The starting design is a 115-residue nanobody set against a Dabb family protein from Propionibacteriales.

Target sequence: MSMLAGPRVRHTVVFALRHPAGSAEEASFLEALATLAEIDGVEELQVAREVSPKNEYTHAVAMEFADEQAYRTYDADPRHQGFVTERWDAEVSAFLEVDTVALEG

Starting design: EVQLVESGGGLVQAGESLRLSCAASGSTFEIKNMGWYRQPPGKQREGVAAISEGDGEYYAESVKGRFAISKANAKNTVYLQMNSLRPEDTAVYYCKVRTQSAIYWGQGTQVTVSS

Modelled complex:
């Protein structure tokens, strides 16, 4: 039988783009990023503006996974890997990935 | 800081094979993705193959079935086996490593395939 699932994972990346704000290239990138929501296991995907004056990131993407296995399956998915290789690596100028699970207390 | 060293490039005849390797060294970071890119003469750099932390593989359509990516995690090393090489595979090949906060690129190794 299936094993007990581990804790839910929230995957967040704050990033900046090489594209000018408001450009067609920026819009194209963000639209492509949003399609990652179509990959099995991705839940609650949100793309947002980063508005803090305390850093130079311009955007954030967040998504959730039911457990670590779902996250690992997403990470290995060809659609995700293709997006990384063809879009992310060329178009993102700075980023920080933060993966979290809820504190239990 | 991560430093990348590529090796294995060279001059070969069409139809032959080469194996590239790239070793990552430097500060301790969690490696999330490793891959290979190439820049053909007079063209922009393009993705060739990548392998994720979870062992997911990606290949550009032009190399599927001929190239194979693999890694040795204990050595922080990624490999590219290039079989059935064609003149159009001629390029400088770059290794790439992505961590949680940065992308690092190697200096590149030349692969030349003559007919």
């Amino acid at each position: 039988m299936s094993m007990l699932a581990g804790p839910r994972v929230r995957h967040t990346v704050v990033f900046a783009l090489r594209h000018p704000a408001g450009s067609a290239e920026e819009a194209s990138f963000l639209e492509a990023l949003a399609t990652l929501a179509e990959i099995d296991g991705v839940e609650e995907l949100q793309v947002a503006r980063e508005v803090s004056p305390k850093n130079e990131y311009t955007h954030a993407v967040a998504m959730e996974f039911a457990d670590e296995q779902a996250y690992r399956t997403y990470d290995a998915d060809p659609r995700h890997q293709g997006f990384v290789t063809e879009r992310w690596d060329a178009e993102v100028s700075a980023f920080l990935e933060v993966d979290t699970v809820a504190l239990e207390g | 800081e991560v430093q990348l060293v590529e090796s294995g490039g060279g001059l070969v005849q069409a139809g032959e094979s080469l194996r590239l390797s790239c070793a990552a060294s430097g500060s301790t970071f969690e490696i999330k993705n490793m891959g290979w890119y190439r820049q053909p003469p007079g063209k922009q750099r393009e993705g060739v193959a990548a392998i994720s932390e979870g062992d997911g593989e990606y290949y550009a359509e032009s190399v599927k079935g001929r190239f194979a990516i693999s890694k040795a995690n204990a050595k922080n090393t990624v490999y590219l086996q290039m079989n059935s090489l064609r003149p159009e595979d001629t390029a400088v090949y770059y290794c790439k490593v992505r961590t949680q906060s940065a992308i690092y690129w190697g200096q590149g190794t030349q692969v030349t395939v003559s007919s």

Residues are numbered sequentially along each chain, not by an antibody scheme. The binder's CDR2 faces a helical surface, where Ser52 hydrogen bonds to target Asp75 and Tyr58 lies across target Gln81, Gly82, Thr85 and Glu86. Framework Tyr37 meets target Thr85 and Asp89. From CDR1, Asn33 hydrogen bonds to target Gln81, and Lys32 forms salt bridges with target Glu97 and Asp99.

CDR3 reaches from target Asp89, paired with binder Lys96, to a strand carrying target Phe95 and Glu97, both contacted by binder Arg98. All structures and outcomes here are computed, and none comes from an assay.

After N33P and I103F, the binder is predicted to hold the target more loosely than the running best, so far the starting design. Asn33 donates a hydrogen bond that proline cannot, and phenylalanine is bulkier than Ile103, which rests against target Asp89 and Phe95. The variant has no reliable pose, so either mutation could be responsible.

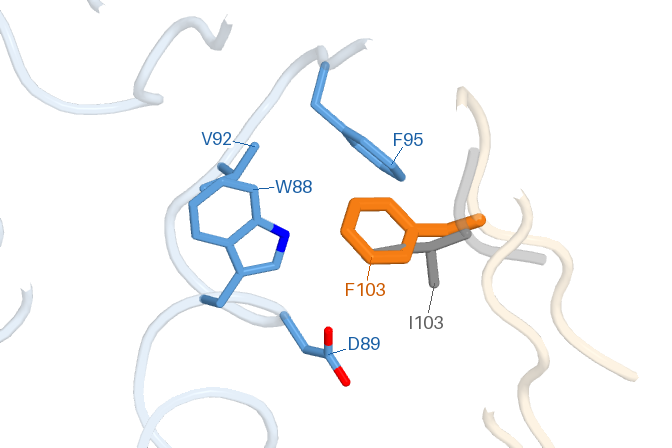
I103F near target Asp89 and Phe95, with the old side chain in gray, the new one in orange and target residues in blue. Dashes in these pictures mark polar contacts in a single prediction; the discussion ignores those that don't recur across predictions.

Given S52Y and Q100L, the variant is expected to fall far short of the running best in binding. Its placement is uncertain. Gln100 bonds to target Glu97 through the backbone, which leucine could also do. Ser52 sits close against target Asp75 and Gln81, so crowding by tyrosine is a plausible cause.

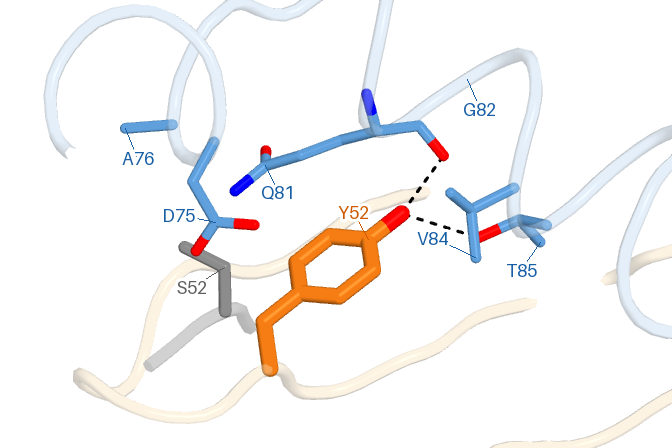
S52Y among target Asp75, Ala76 and Gln81.

The modeled complex suggests that S52H with G56S greatly loosens binding versus the running best. Again a ring replaces Ser52, while Gly56, which only grazes target Ala76 and Gln81, gains a side chain. Crowding or lost loop flexibility might explain it, but no dependable pose emerges.

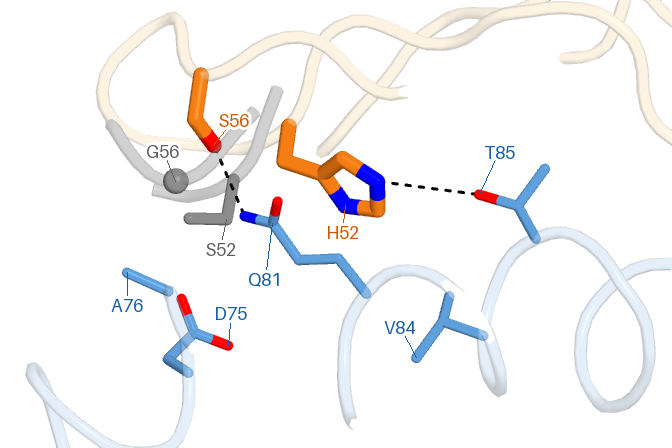
S52H and G56S beside target Asp75, Ala76 and Gln81.

After Y58T and A102P, the predicted grip is far weaker than that of the running best, and the pose is unresolved. Threonine is probably too short to replace Tyr58, which covers the target helix and hydrogen bonds to its Glu86. Ala102 hardly meets target Phe95, though proline could distort CDR3.

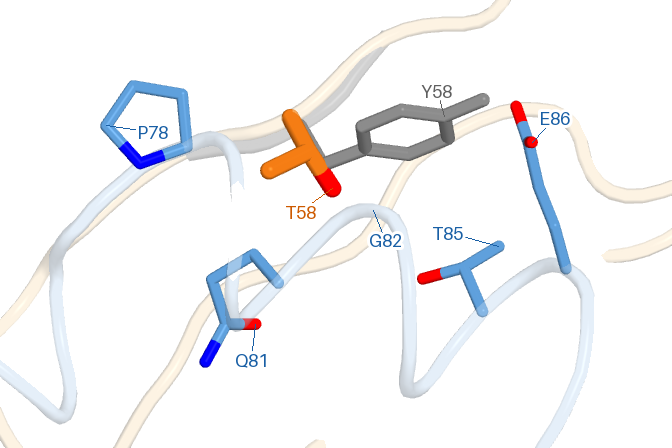
Y58T, laid onto the earlier design's pose, near target Gln81, Thr85 and Glu86.

Given Y58S and S101F, expected binding falls well below the running best, with no trustworthy pose. Serine likewise removes the ring at 58, and phenylalanine adds bulk where Ser101 just brushes target Phe95 and Leu96. Tyr58 may well matter, but neither replacement isolates it.

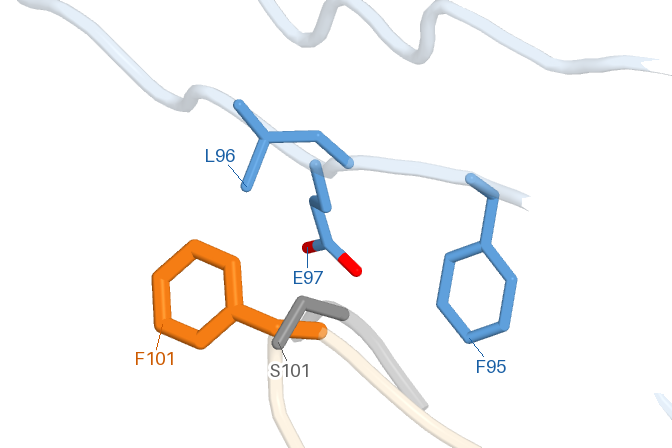
S101F, laid onto the earlier design's pose, beside target Phe95, Leu96 and Glu97.

Modeling suggests that I103L leaves binding about level with the running best. Leucine keeps isoleucine's packing against target Asp89 but loses that against Phe95, apparently at little cost. The starting design stays in place.

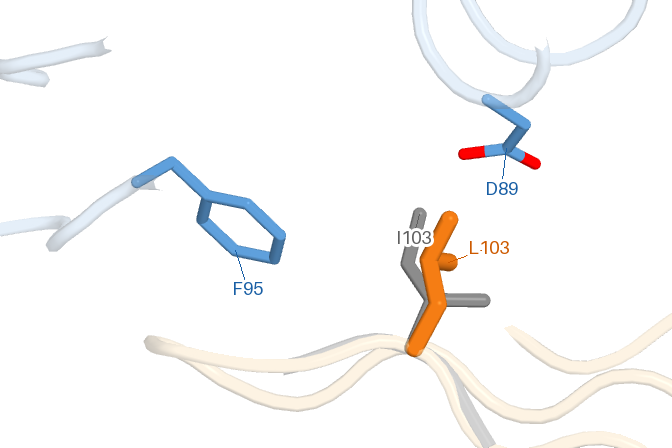
I103L beside target Asp89 and Phe95.

After D55G and Q100R, the binder is predicted to hold on more tightly than the running best. Arg100 keeps the backbone hydrogen bond to target Glu97 and now also packs against it. Position 55 makes no lasting contact before or after, but both mutations shift the binder's charge in the positive direction, which may suit this acidic surface. Both carry forward.

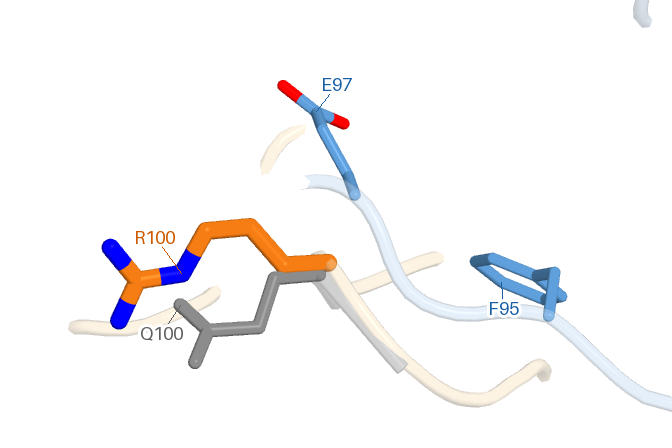
Q100R near target Phe95 and Glu97.

Given R100W and S101F, the variant is expected to trail the running best by a wide margin. Neighboring aromatics replace the arginine lying against target Glu97 and the small serine near target Leu96. They may hinder the backbone's approach to the strand, although the pose is too uncertain to tell.

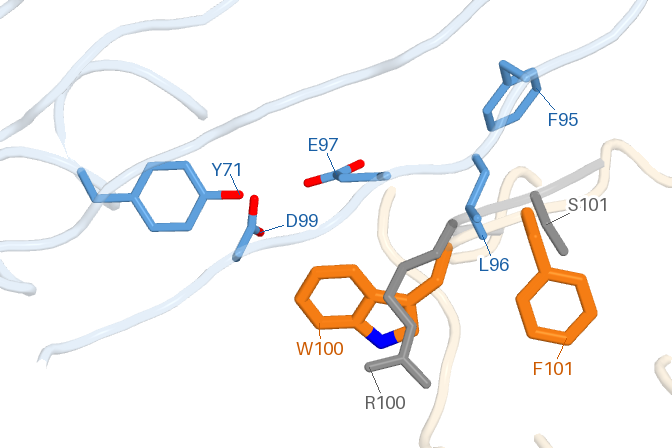
R100W and S101F by target Phe95, Leu96 and Glu97.

The model suggests that S52P, E53I, S101G and I103S together loosen binding sharply versus the running best. Ser52 and, more faintly, Glu53 meet target Asp75, and both become nonpolar. In CDR3, Ser101 loses its side chain and Ile103 the bulk that meets target Asp89 and Phe95. With both loops altered and no credible pose, the cause cannot be assigned.

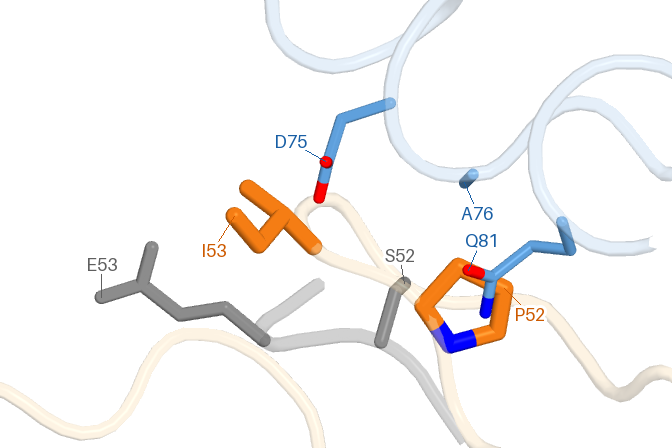
S52P and E53I, laid onto the earlier design's pose, near target Asp75, Ala76 and Gln81.

After G54S, the predicted hold is tighter than that of the running best. Gly54 only skims target Asp75, whereas serine hydrogen bonds to it through both side chain and backbone and packs against it and target Arg72. Binder Ser52 also settles against target Gln81. A small hydroxyl seems well suited to this charged patch, and Ser54 is kept.

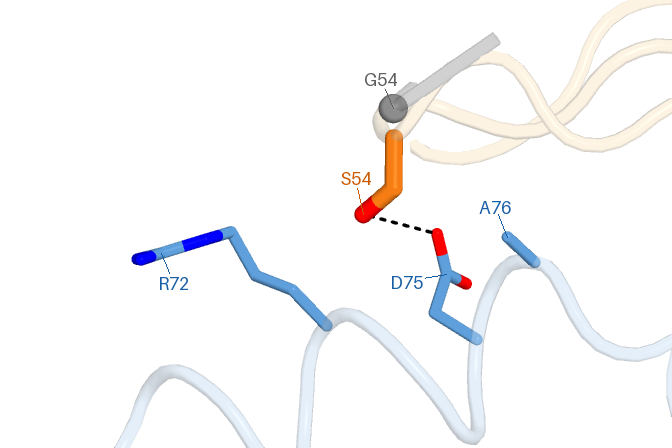
G54S beside target Arg72, Asp75 and Ala76.

Given N33Y and E53D, binding is expected to fall far short of the running best. Asn33 makes only glancing contact with target Gln81 at this stage, while Tyr33 packs against target Val84 and hydrogen bonds to Thr85. Position 53 remains marginal, grazing target Arg72 as well as Asp75. Binder Ser52 gains a hydrogen bond to target Gln81 but stops packing against it and Asp75, so the new ring may be displacing CDR2.

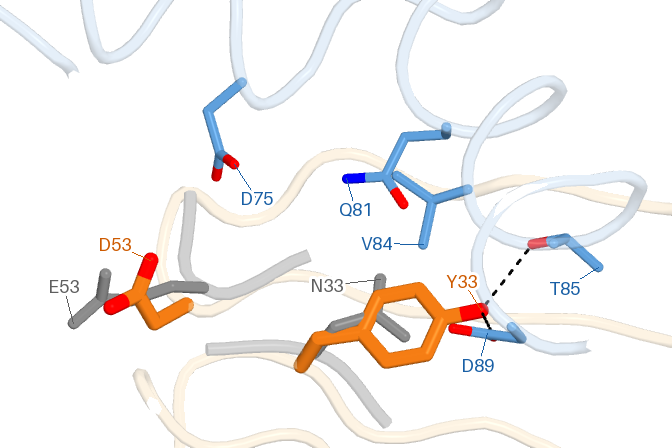
N33Y and E53D with target Asp75, Gln81, Val84 and Thr85.

The modeled complex suggests that E57Q with R98S tightens binding versus the running best. Position 57 still only brushes target Ala76. Ser98 gives up arginine's salt bridge to target Glu97 and its packing against Phe95, while binder Lys32 now packs against that glutamate. Binder Tyr37 loses its bond to the target Thr85 backbone, and Ser54 its packing against target Arg72 and Asp75. These contacts do not explain the gain, but both mutations carry forward.

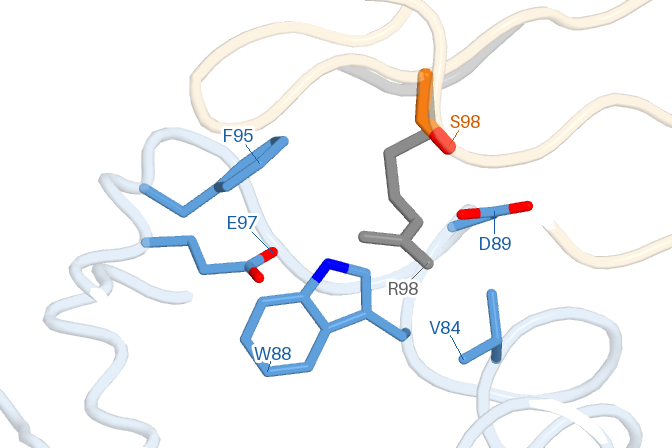
R98S near target Asp89, Phe95 and Glu97.

After S52R, the binder is predicted to hold on far more loosely than the running best. Arginine turns serine's hydrogen bond with target Asp75 into a salt bridge but no longer packs against Gln81. Binder Asn33 loses its bond to target Gln81, and Lys96 its packing against target Asp89. The long side chain probably shifts the binder, costing more than the charge pair returns.

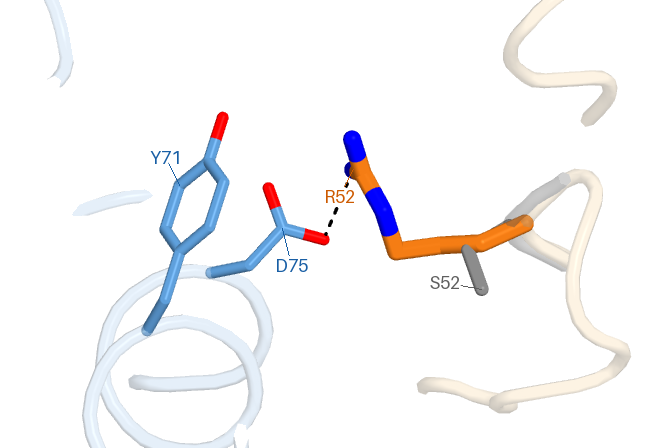
S52R near target Tyr71 and Asp75, with the old binder laid onto the new pose.

Given A50T, S52N, E53D and I103L, the variant is expected to surpass the running best in binding. Where Ala50 scarcely reaches target Gln81 and Thr85, threonine hydrogen bonds to both. Asn52 trades serine's contacts with target Asp75 for a bond to its backbone and adds one to Gln81. Asp53 forms a salt bridge with target Arg72, despite lying near the like-charged Asp75.

Binder Ser54 adds a bond to target Arg72 and packs against Asp75 and Ala76, while Leu103 preserves the packing against target Asp89 and Phe95. The richer polar network is a likely reason for the gain, though no mutation can be credited alone. All four are kept.

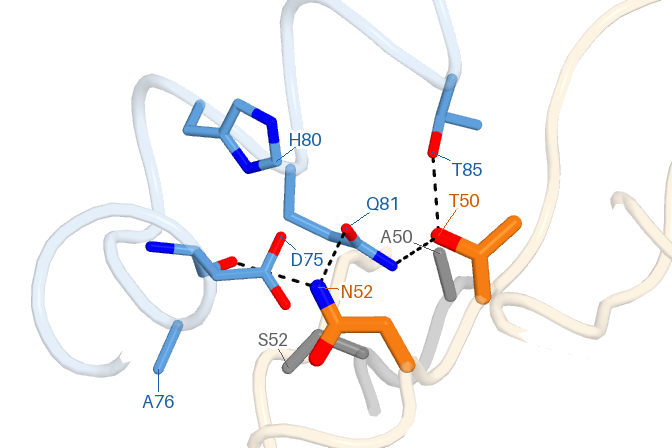
S52N and A50T facing target Asp75, Gln81 and Thr85.

Modeling suggests that R100W with L103V loosens binding versus the running best. Tryptophan keeps the backbone bond and packing with target Glu97 but lacks arginine's complementary charge. The shorter Val103 retains target Phe95 and loses Asp89. Either change might outweigh the new packing of binder Ser101 against target Leu96.

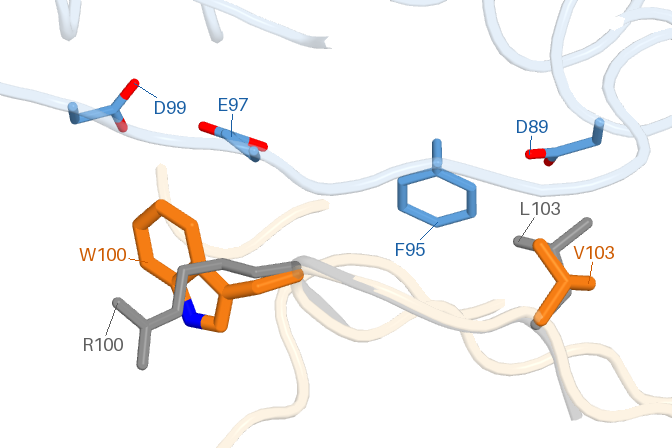
R100W and L103V near target Asp89, Phe95 and Glu97.

After N52K and Y58Q, the predicted hold is much looser than that of the running best, and no reliable pose is found. Lysine puts a long chain where Asn52 links target Asp75 and Gln81, and glutamine removes the ring covering the helix. Both echo earlier losses at these positions.

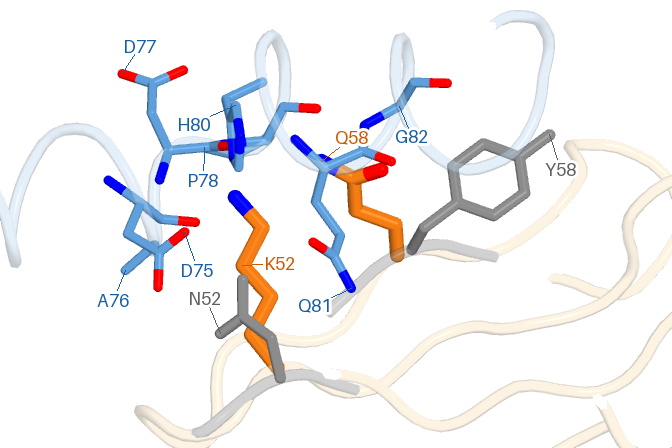
Y58Q and N52K, laid onto the earlier design's pose, near target Asp75, Gln81 and Gly82.

Given A102K and L103W, the variant is expected to roughly equal the running best in binding. Lys102, like alanine, hardly meets target Phe95. Trp103 keeps leucine's contacts, hydrogen bonds to target Asp89 and extends to Val92 and Ser93. Binder Ser101 packs against target Leu96, but Asp53 loses its salt bridge to target Arg72, perhaps offsetting the additions. Neither mutation is kept.

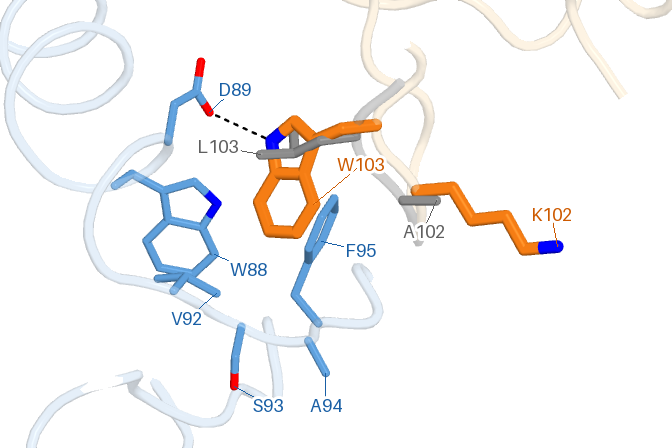
L103W and A102K beside target Asp89, Val92, Ser93 and Phe95.

The best candidate overall carries A50T, S52N, E53D, G54S, D55G, E57Q, R98S, Q100R and I103L. It is predicted to bind far better than the starting design, with a confidently modeled interface.

Final design: EVQLVESGGGLVQAGESLRLSCAASGSTFEIKNMGWYRQPPGKQREGVATINDSGGQYYAESVKGRFAISKANAKNTVYLQMNSLRPEDTAVYYCKVSTRSALYWGQGTQVTVSS

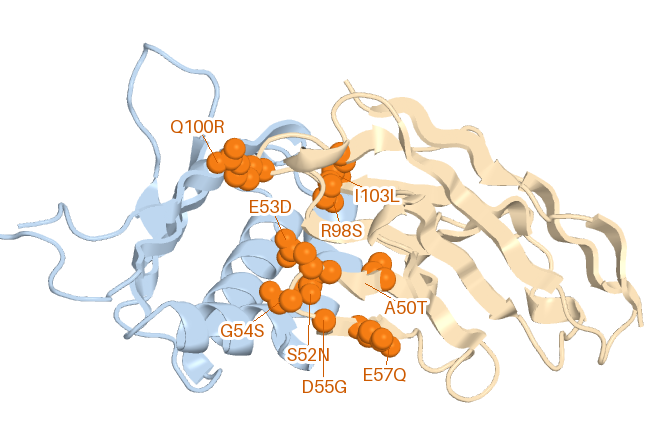
The final complex, with the target in pale blue, the binder in pale orange and side chains that differ from the start as orange spheres.

Against this target, the predictions favor compact polar side chains facing its Arg72, Asp75, Gln81 and Thr85. Binder Ser54 has the clearest individual support, joined by Asn33, Thr50, Asn52 and Asp53. They also favor keeping Tyr58 across the helix, and Tyr37 and Lys96, never varied, meet target Asp89. At the strand, Lys32 and Arg100 offer positive charge to target Glu97, with position 100 bonding through its backbone, while Arg98 appears dispensable. Position 103 suits isoleucine or leucine against target Asp89 and Phe95, and tryptophan brings no clear gain.

The main thing to avoid is a long or bulky residue at 52, even one that forms a salt bridge. Replacing Asn33 or Tyr58, putting tryptophan at 100 or phenylalanine at 101, and shrinking 103 also accompany weaker predicted binding, though always alongside other mutations.